The target is a peptidyl-tRNA hydrolase from Methanohalobium, or possibly one domain of it, and the binder is a nanobody.

Target sequence: MFEKLKNFHNKFVPSTCNHQCRQVIVYCTQSYLSHEDYVDKIDHVAKASINKANEMDYDIWCCYCYQDTVLLMCNDFSEMDELYEKAVYGVGVPASFICNKNNNMIMMAIGPAKAQIIDNLVKNFDYF

Starting nanobody: QVQLQESGGGLVQAGGSLRLSCAASGNTDGIAFSGWYRQAPGKERELVAGITRSGKINYADSVKGRFTISRDNAKNTVYLQMNSLKPEDTAVYYCAVLQLIDRERGIPVWYWGQGTQVTVSS

Folding the sequences together gives this model.
Amino acid sequence: MFEKLKNFHNKFVPSTCNHQCRQVIVYCTQSYLSHEDYVDKIDHVAKASINKANEMDYDIWCCYCYQDTVLLMCNDFSEMDELYEKAVYGVGVPASFICNKNNNMIMMAIGPAKAQIIDNLVKNFDYF
Amino acid sequence: QVQLQESGGGLVQAGGSLRLSCAASGNTDGIAFSGWYRQAPGKERELVAGITRSGKINYADSVKGRFTISRDNAKNTVYLQMNSLKPEDTAVYYCAVLQLIDRERGIPVWYWGQGTQVTVSS
């Protein structure tokens, strides 16, 4: 069931079409997770963000983009906080996160939303 | 699978220096991040320093200016130079890597070394 959401593209590929849509998952390396916890938390956060997406972007992402999903890293909890603020309160794209016990964002999903908006938000983040 | 071998820990006087090494062997393709974590008794394991595949470096605030992470790709080895050591730096230091093994189906996986003790006496 959740394996369908785990077909990640770990290469960031610029779109040649302005209507292409993308989801990104961002993991903060200031924390760490077991493999099993990582799988469960990725599935949870990705679904939570999907449920917030507008219908048009979701349909394009699902039907046109093969659920294009990119996995990214950041090194710093403060970078996670800044990214969430820019995504949700800056440009208004869907996002969801999971915190550790100290209330730090350890993982976040952004989108699905228009790829050009997503790409600009995350242009300085490292791929897996 | 990746195997990590740490070395260079030990007992040192406050103000002294140590250099930790972490040699990676096995399948090292797909390592996206390498780092040093430490755990003092009764505390949670924390990031000390990390370096990404692209060379982006991050340090814990408590070690900035005193510790330096570096990498030798030819030897698959990551180093932590620790200068101006303090008793508060006393901990077990762990090397860790985050690796994406299977790009088509995989989720990144953490691999850890066994840890090396660093003890700083006043």

Residues are numbered sequentially along each chain, without an antibody numbering scheme. The site on the target spans a helix bearing His35, Tyr38 and Val39, strands bearing Tyr27, Leu71 and Met73, and loops that include Tyr32, Asp126 and Phe128. The nanobody meets it with all three binding loops, CDR1 to CDR3, and part of its framework. Every structure here is computed, and every verdict on binding is a prediction from a modeled interface, not a measurement. Each variant is compared with the working design, the best one so far.

What is your verdict on threonine in place of the binder's Gly106: tighter, looser or the same binding? Much looser, by prediction. This CDR3 glycine makes no steady contact with the target, yet with threonine the nanobody has no reliable modeled placement. Threonine branches right beside the backbone, which may deny the loop a shape it needs. Glycine stays.

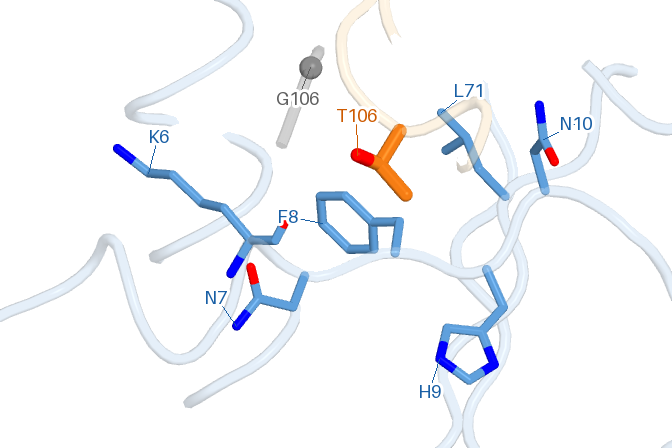
Threonine in place of Gly106, overlaid on the earlier pose near the target's Phe8, Asn10 and Leu71, with the old side chain gray, the new one orange and target residues blue. In every panel, a dashed line is a polar contact in that particular model; the text goes by what most predictions agree on, which may be fewer bonds.

Could you say whether leucine in place of the binder's Ile107 is likely to hurt the interaction? Yes, it likely does. Isoleucine, in CDR3, rests against Val39 of the target's helix, and leucine keeps that contact while also reaching Ile42. Both are hydrophobic and equal in size, and the contacts do not explain the loss. The working design keeps isoleucine.

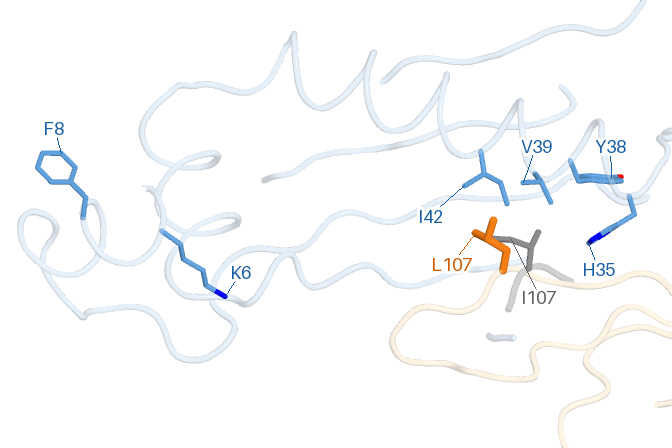
Leucine in place of Ile107, with the target's His35, Tyr38, Val39 and Ile42.

Would tyrosine in place of the binder's Arg103 make a better design? Probably not; predicted binding looks about unchanged. The CDR3 arginine has no lasting hold on the target, whereas the tyrosine ring lies against the target's Asn10. Touching this polar residue seems to add little, and the mutation is not kept.

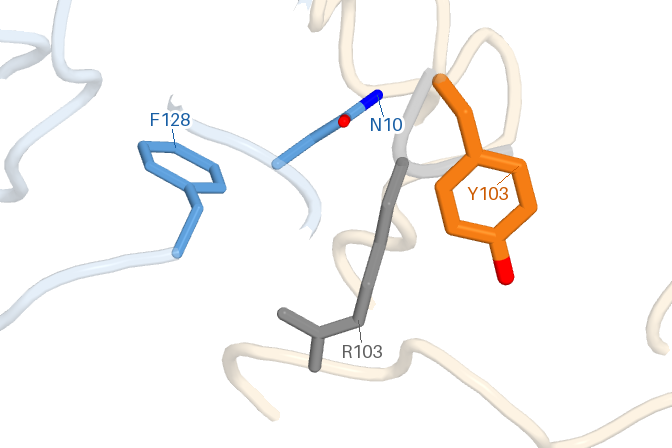
Tyrosine in place of Arg103, with the target's Asn10 and Phe128.

Tighter, looser or the same with tyrosine in place of the binder's Leu98? Far looser, as modeled. This CDR3 leucine nestles against the target's Tyr27 and Phe128, and the variant finds no convincing binding position. A space bordered by aromatic rings may suit a compact hydrophobic side chain but lack room for another ring and its hydroxyl. Leucine remains.

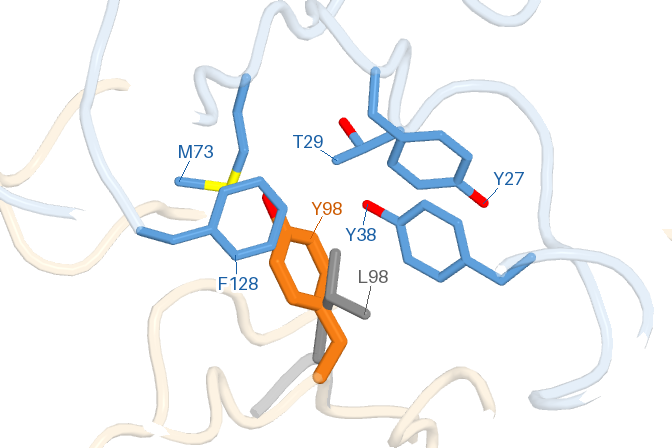
Tyrosine in place of Leu98, overlaid on the earlier pose near the target's Tyr27, Met73 and Phe128.

Is proline in place of the binder's Glu104 likely to harm the interaction? No, it probably stays about the same. Neither residue engages the target steadily, although the binder's Ile107 now leans on the target's His35. This part of CDR3 appears to tolerate both losing a charge and stiffening its backbone. With no clear gain, the working design is unchanged.

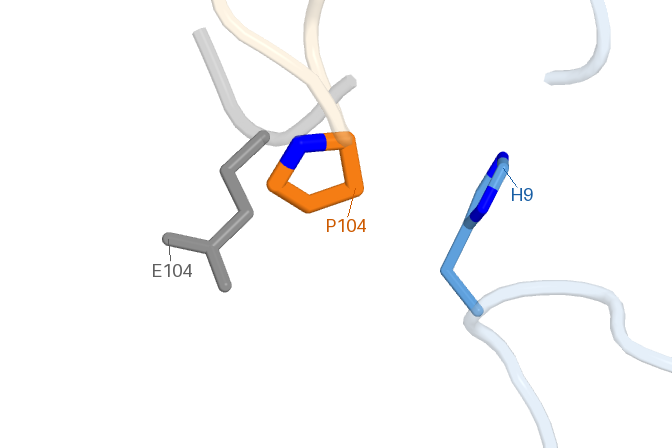
Proline in place of Glu104, with the target's His9.

Would isoleucine in place of the binder's Leu100 improve the design? Probably not; the prediction looks far worse. Leucine, again in CDR3, only grazes the target's Phe128, yet the isoleucine variant cannot be placed on the target with confidence. So light a contact hardly explains this, and leucine's shape may matter to how the loop itself folds. The mutation is dropped.

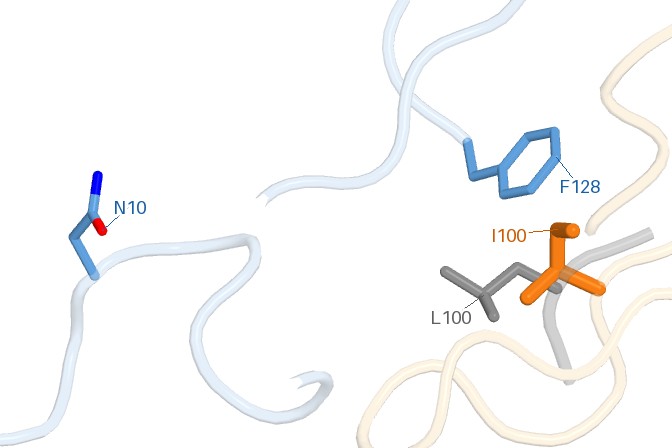
Isoleucine in place of Leu100, with the target's Asn10 and Phe128.

How would you call serine in place of the binder's Val109: tighter, looser or the same? Tighter, the prediction says. Valine presses against the target's His35, while the smaller, polar serine just brushes it. Less contact is favored here, perhaps because a small side chain lets CDR3 settle more comfortably beside the helix. Ser109 joins the working design.

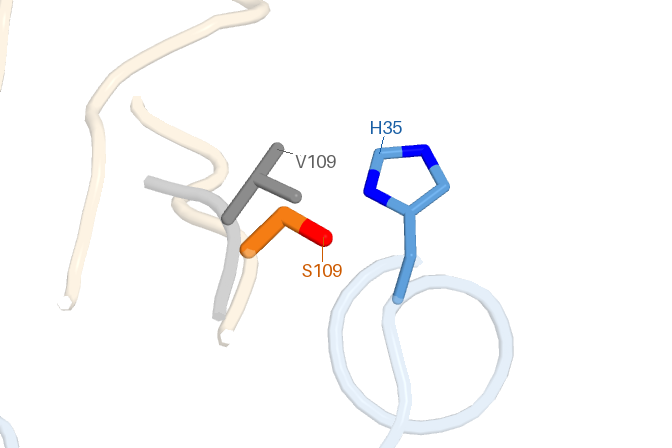
Serine in place of Val109, with the target's His35.

With Ser109 present, would you expect isoleucine in place of the binder's Leu100 to hurt? Yes, it likely does, though less severely than before. Leucine now sits against the target's Leu71. Isoleucine meets the target's Phe128 instead, and the binder's Lys56 gains contact with the target's Asn75. Losing on both backgrounds suggests that the position of the side chain's branch matters, so leucine is retained.

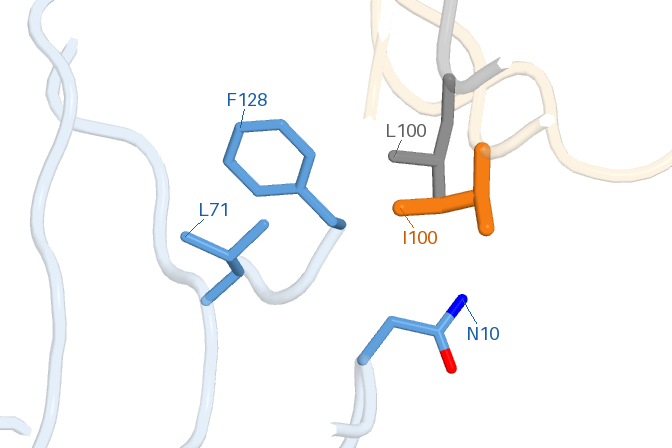
Isoleucine in place of Leu100, with the target's Asn10, Leu71 and Phe128.

Would arginine in place of the binder's Leu100 make it a better binder? Probably not; it looks much worse in the prediction. Leucine's contact with the target's Leu71 gives way to a complex with no dependable arrangement. A long, charged side chain is plausibly a poor match for this hydrophobic spot, and the working design stands.

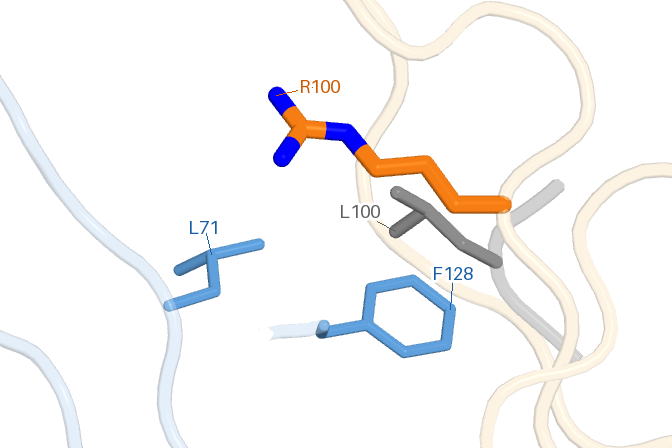
Arginine in place of Leu100, with the target's Leu71 and Phe128.

What is your call on arginine in place of the binder's Ile107: tighter, looser or the same? Predicted to be far looser. In the working design, isoleucine lies along the target's His35, Val39 and Ile42, whereas the variant has no trustworthy fit. That largely nonpolar face of the helix probably offers little to compensate a charge. Isoleucine stays.

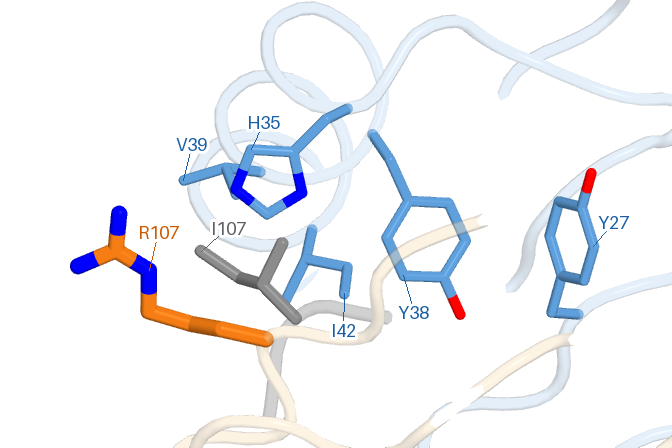
Arginine in place of Ile107, with the target's His35, Tyr38, Val39 and Ile42.

Could you tell whether phenylalanine in place of the binder's Leu100 is likely to weaken the interaction? Yes, it likely weakens it greatly. Phenylalanine is hydrophobic, like the leucine that touches the target's Leu71, but the modeled binding position becomes uncertain. Hydrophobicity alone seems insufficient, and a rigid ring may simply not fit. The variant is set aside.

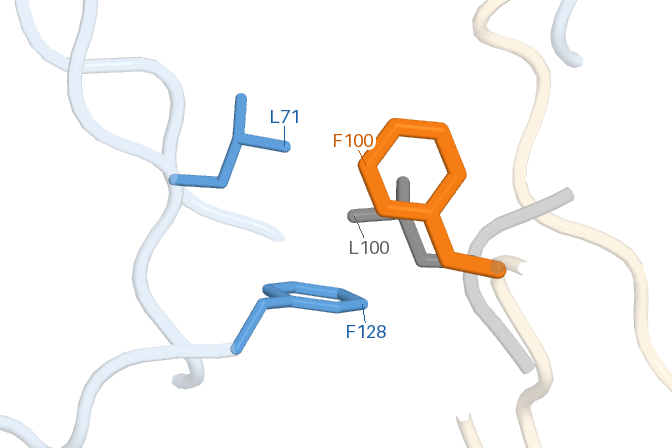
Phenylalanine in place of Leu100, overlaid on the earlier pose near the target's Leu71 and Phe128.

Would valine in place of the binder's Pro108 make the design better? Probably, yes, going by the prediction. Proline contacts the target's Tyr27, Tyr38 and Phe128, and valine keeps the latter two. Elsewhere, the binder's Gly106 backbone gains a hydrogen bond to the target's Tyr38, its Arg53 bonds to the backbone of the target's Tyr127, and its Tyr37 meets the target's Tyr32. The binder's Trp110 lets go of the target's Tyr38, and its Thr52 stops packing against the target's Asp126. Removing proline's ring may free CDR3 to adjust while preserving hydrophobic contact. Val108 is carried forward.

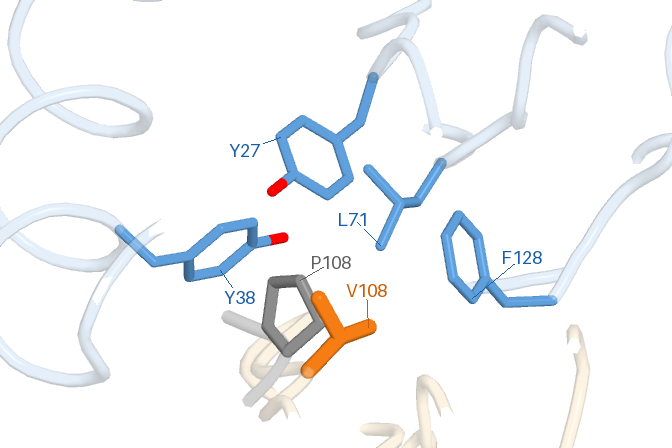
Valine in place of Pro108, with the target's Tyr27, Tyr38, Leu71 and Phe128.

Tighter, looser or the same with arginine in place of the binder's Gly106? Looser, as computed. Arginine stretches over the target's Thr69 and Leu71, but glycine's backbone hydrogen bond to the target's Tyr38 disappears. Among other shifts, the binder's Arg103 gains a bond to the backbone of the target's Phe128, while its Arg53 and Asn58 lose theirs to the target's Tyr127 and Asn75. Accommodating so long a side chain may disturb the wider interface. Glycine is kept.

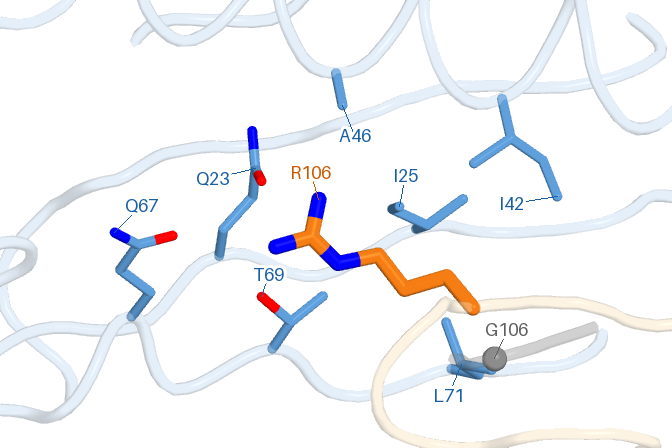
Arginine in place of Gly106, with the target's Ile42, Thr69 and Leu71.

Would you say asparagine in place of the binder's Gly106 is likely to hurt the interaction? No, it is predicted to help. Asparagine preserves the backbone hydrogen bond to the target's Tyr38, adds one to the backbone of the target's Thr69, and rests on its Leu71. The binder's Val108 also reaches the target's Tyr27. Asparagine is shorter than arginine and, unlike threonine, readily adopts backbone shapes typical of glycine, which may explain the fit. Asn106 enters the working design.

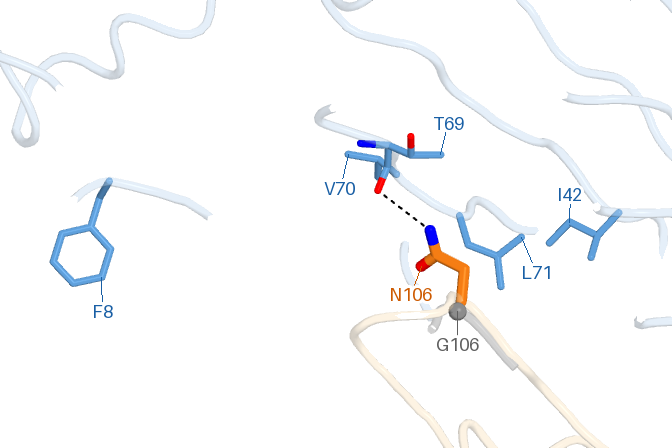
Asparagine in place of Gly106, with the target's Thr69, Val70 and Leu71.

Would tyrosine in place of the binder's Leu100 be an improvement? Probably not; the modeled result is far worse. Leucine now lies against the target's Phe128, and with tyrosine no credible complex emerges. Alongside isoleucine, arginine and phenylalanine, this suggests a position that needs leucine's particular size and shape. It stays as it is.

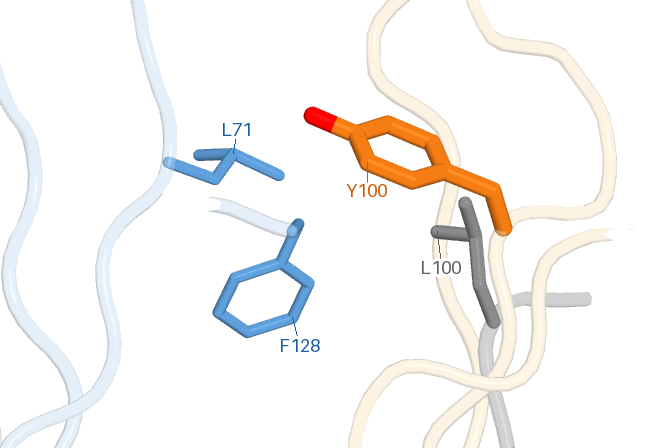
Tyrosine in place of Leu100, with the target's Leu71 and Phe128.

What is your verdict on tyrosine in place of the binder's Trp110: tighter, looser or the same? Looser, by prediction. This CDR3 tryptophan hydrogen-bonds to the target's Tyr27 and covers that residue along with Thr29, Tyr32 and Leu33. Tyrosine keeps only the target's Tyr32 and picks up Tyr38. Among the accompanying changes, the binder's Leu98 leaves the target's Tyr27, and its Asn106 loses the bond to the target's Tyr38. The smaller ring apparently cannot replace tryptophan's broad surface and hydrogen-bonding nitrogen. Tryptophan remains.

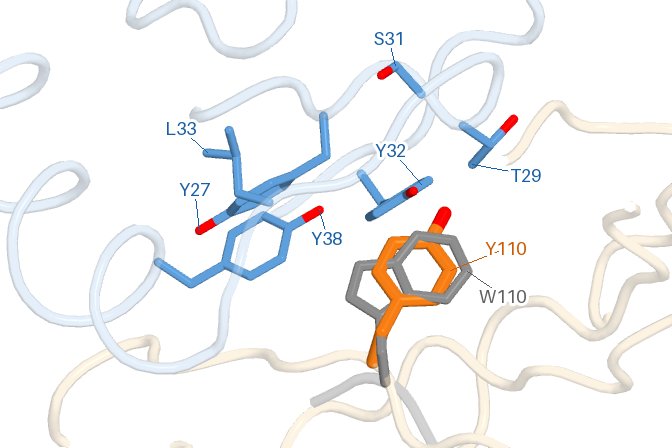
Tyrosine in place of Trp110, with the target's Tyr27, Thr29, Tyr32, Leu33 and Tyr38.

Is proline in place of the binder's Ser109 likely to damage the interaction? Yes, it likely does, and badly. Proline makes fuller contact with the target's His35 than serine does. However, the binder's Asn106 loses its hydrogen bonds to the target's Tyr38 and Thr69, and its Ile107 comes away from that tyrosine. Proline's rigidity may pull the loop out of line, and as with valine, more contact with the histidine accompanies a poorer prediction. Serine is retained.

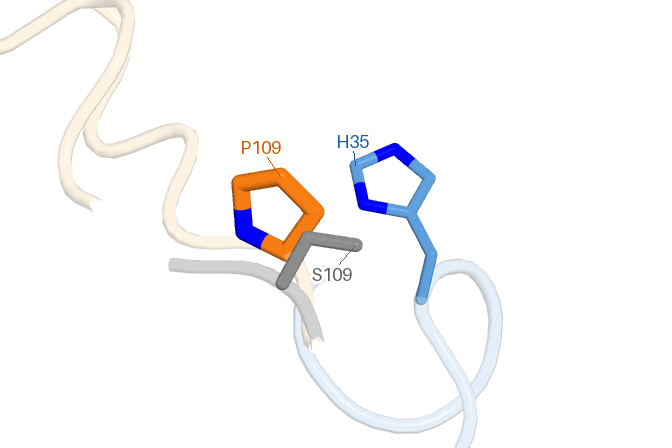
Proline in place of Ser109, with the target's His35.

Would aspartate in place of the binder's Ser54 make it better? Probably not; predicted binding looks far worse. This CDR2 serine hydrogen-bonds to the target's Asp126, and the mutation replaces that bond with two negative charges close together. Repulsion is the likely cause. CDR3 also shifts, with the binder's Asn106 and Ile107 losing their hold on the target's Tyr38. The mutation is not adopted.

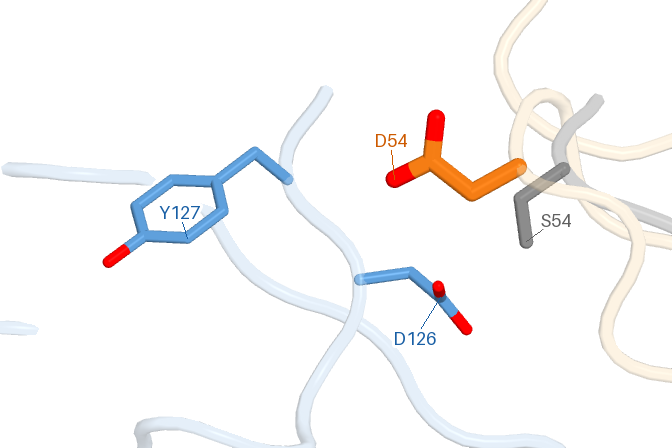
Aspartate in place of Ser54, with the target's Asp126 and Tyr127.

The best design overall carries asparagine in place of Gly106, valine in place of Pro108 and serine in place of Val109. Its modeled interface is confident, and it is predicted to bind far better than the starting nanobody.

Final nanobody: QVQLQESGGGLVQAGGSLRLSCAASGNTDGIAFSGWYRQAPGKERELVAGITRSGKINYADSVKGRFTISRDNAKNTVYLQMNSLKPEDTAVYYCAVLQLIDRERNIVSWYWGQGTQVTVSS

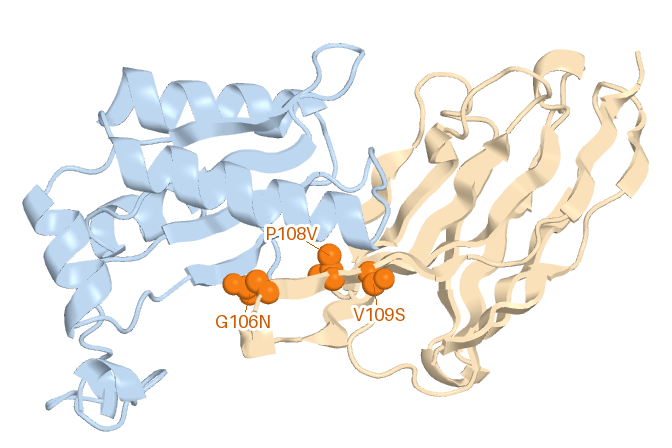
The whole final complex, with the target pale blue, the binder pale orange and the side chains that differ from the start shown as orange spheres.

For this target, the predictions favor a closely fitted hydrophobic CDR3. The binder's Leu98, Leu100 and Val108 gather around the target's Phe128, its Ile107 lies on the target's Tyr38 and Val39, and its Trp110 covers and hydrogen-bonds to the target's Tyr27. Small polar residues suit the neighboring binder positions: asparagine at 106, bonding to the backbone of the target's Thr69, and serine at 109, beside the target's His35. In CDR2, the binder's Ser54 supplies a neutral hydrogen-bond partner for the target's Asp126. Framework contacts, including a salt bridge from the binder's Glu44 to the target's Lys101, also support the modeled interface but go untested.

On the binder, the predictions argue against aromatic rings at 98 and 100, arginine at 100, 106 and 107, threonine at 106, proline at 109, a smaller ring at 110 and negative charge at 54. Even exchanging leucine and isoleucine at 100 or 107 is disfavored, while the mutations tried at 103 and 104 make little difference. What the predictions seem to favor is side chains that fit while leaving CDR3 in place, more than added contact for its own sake.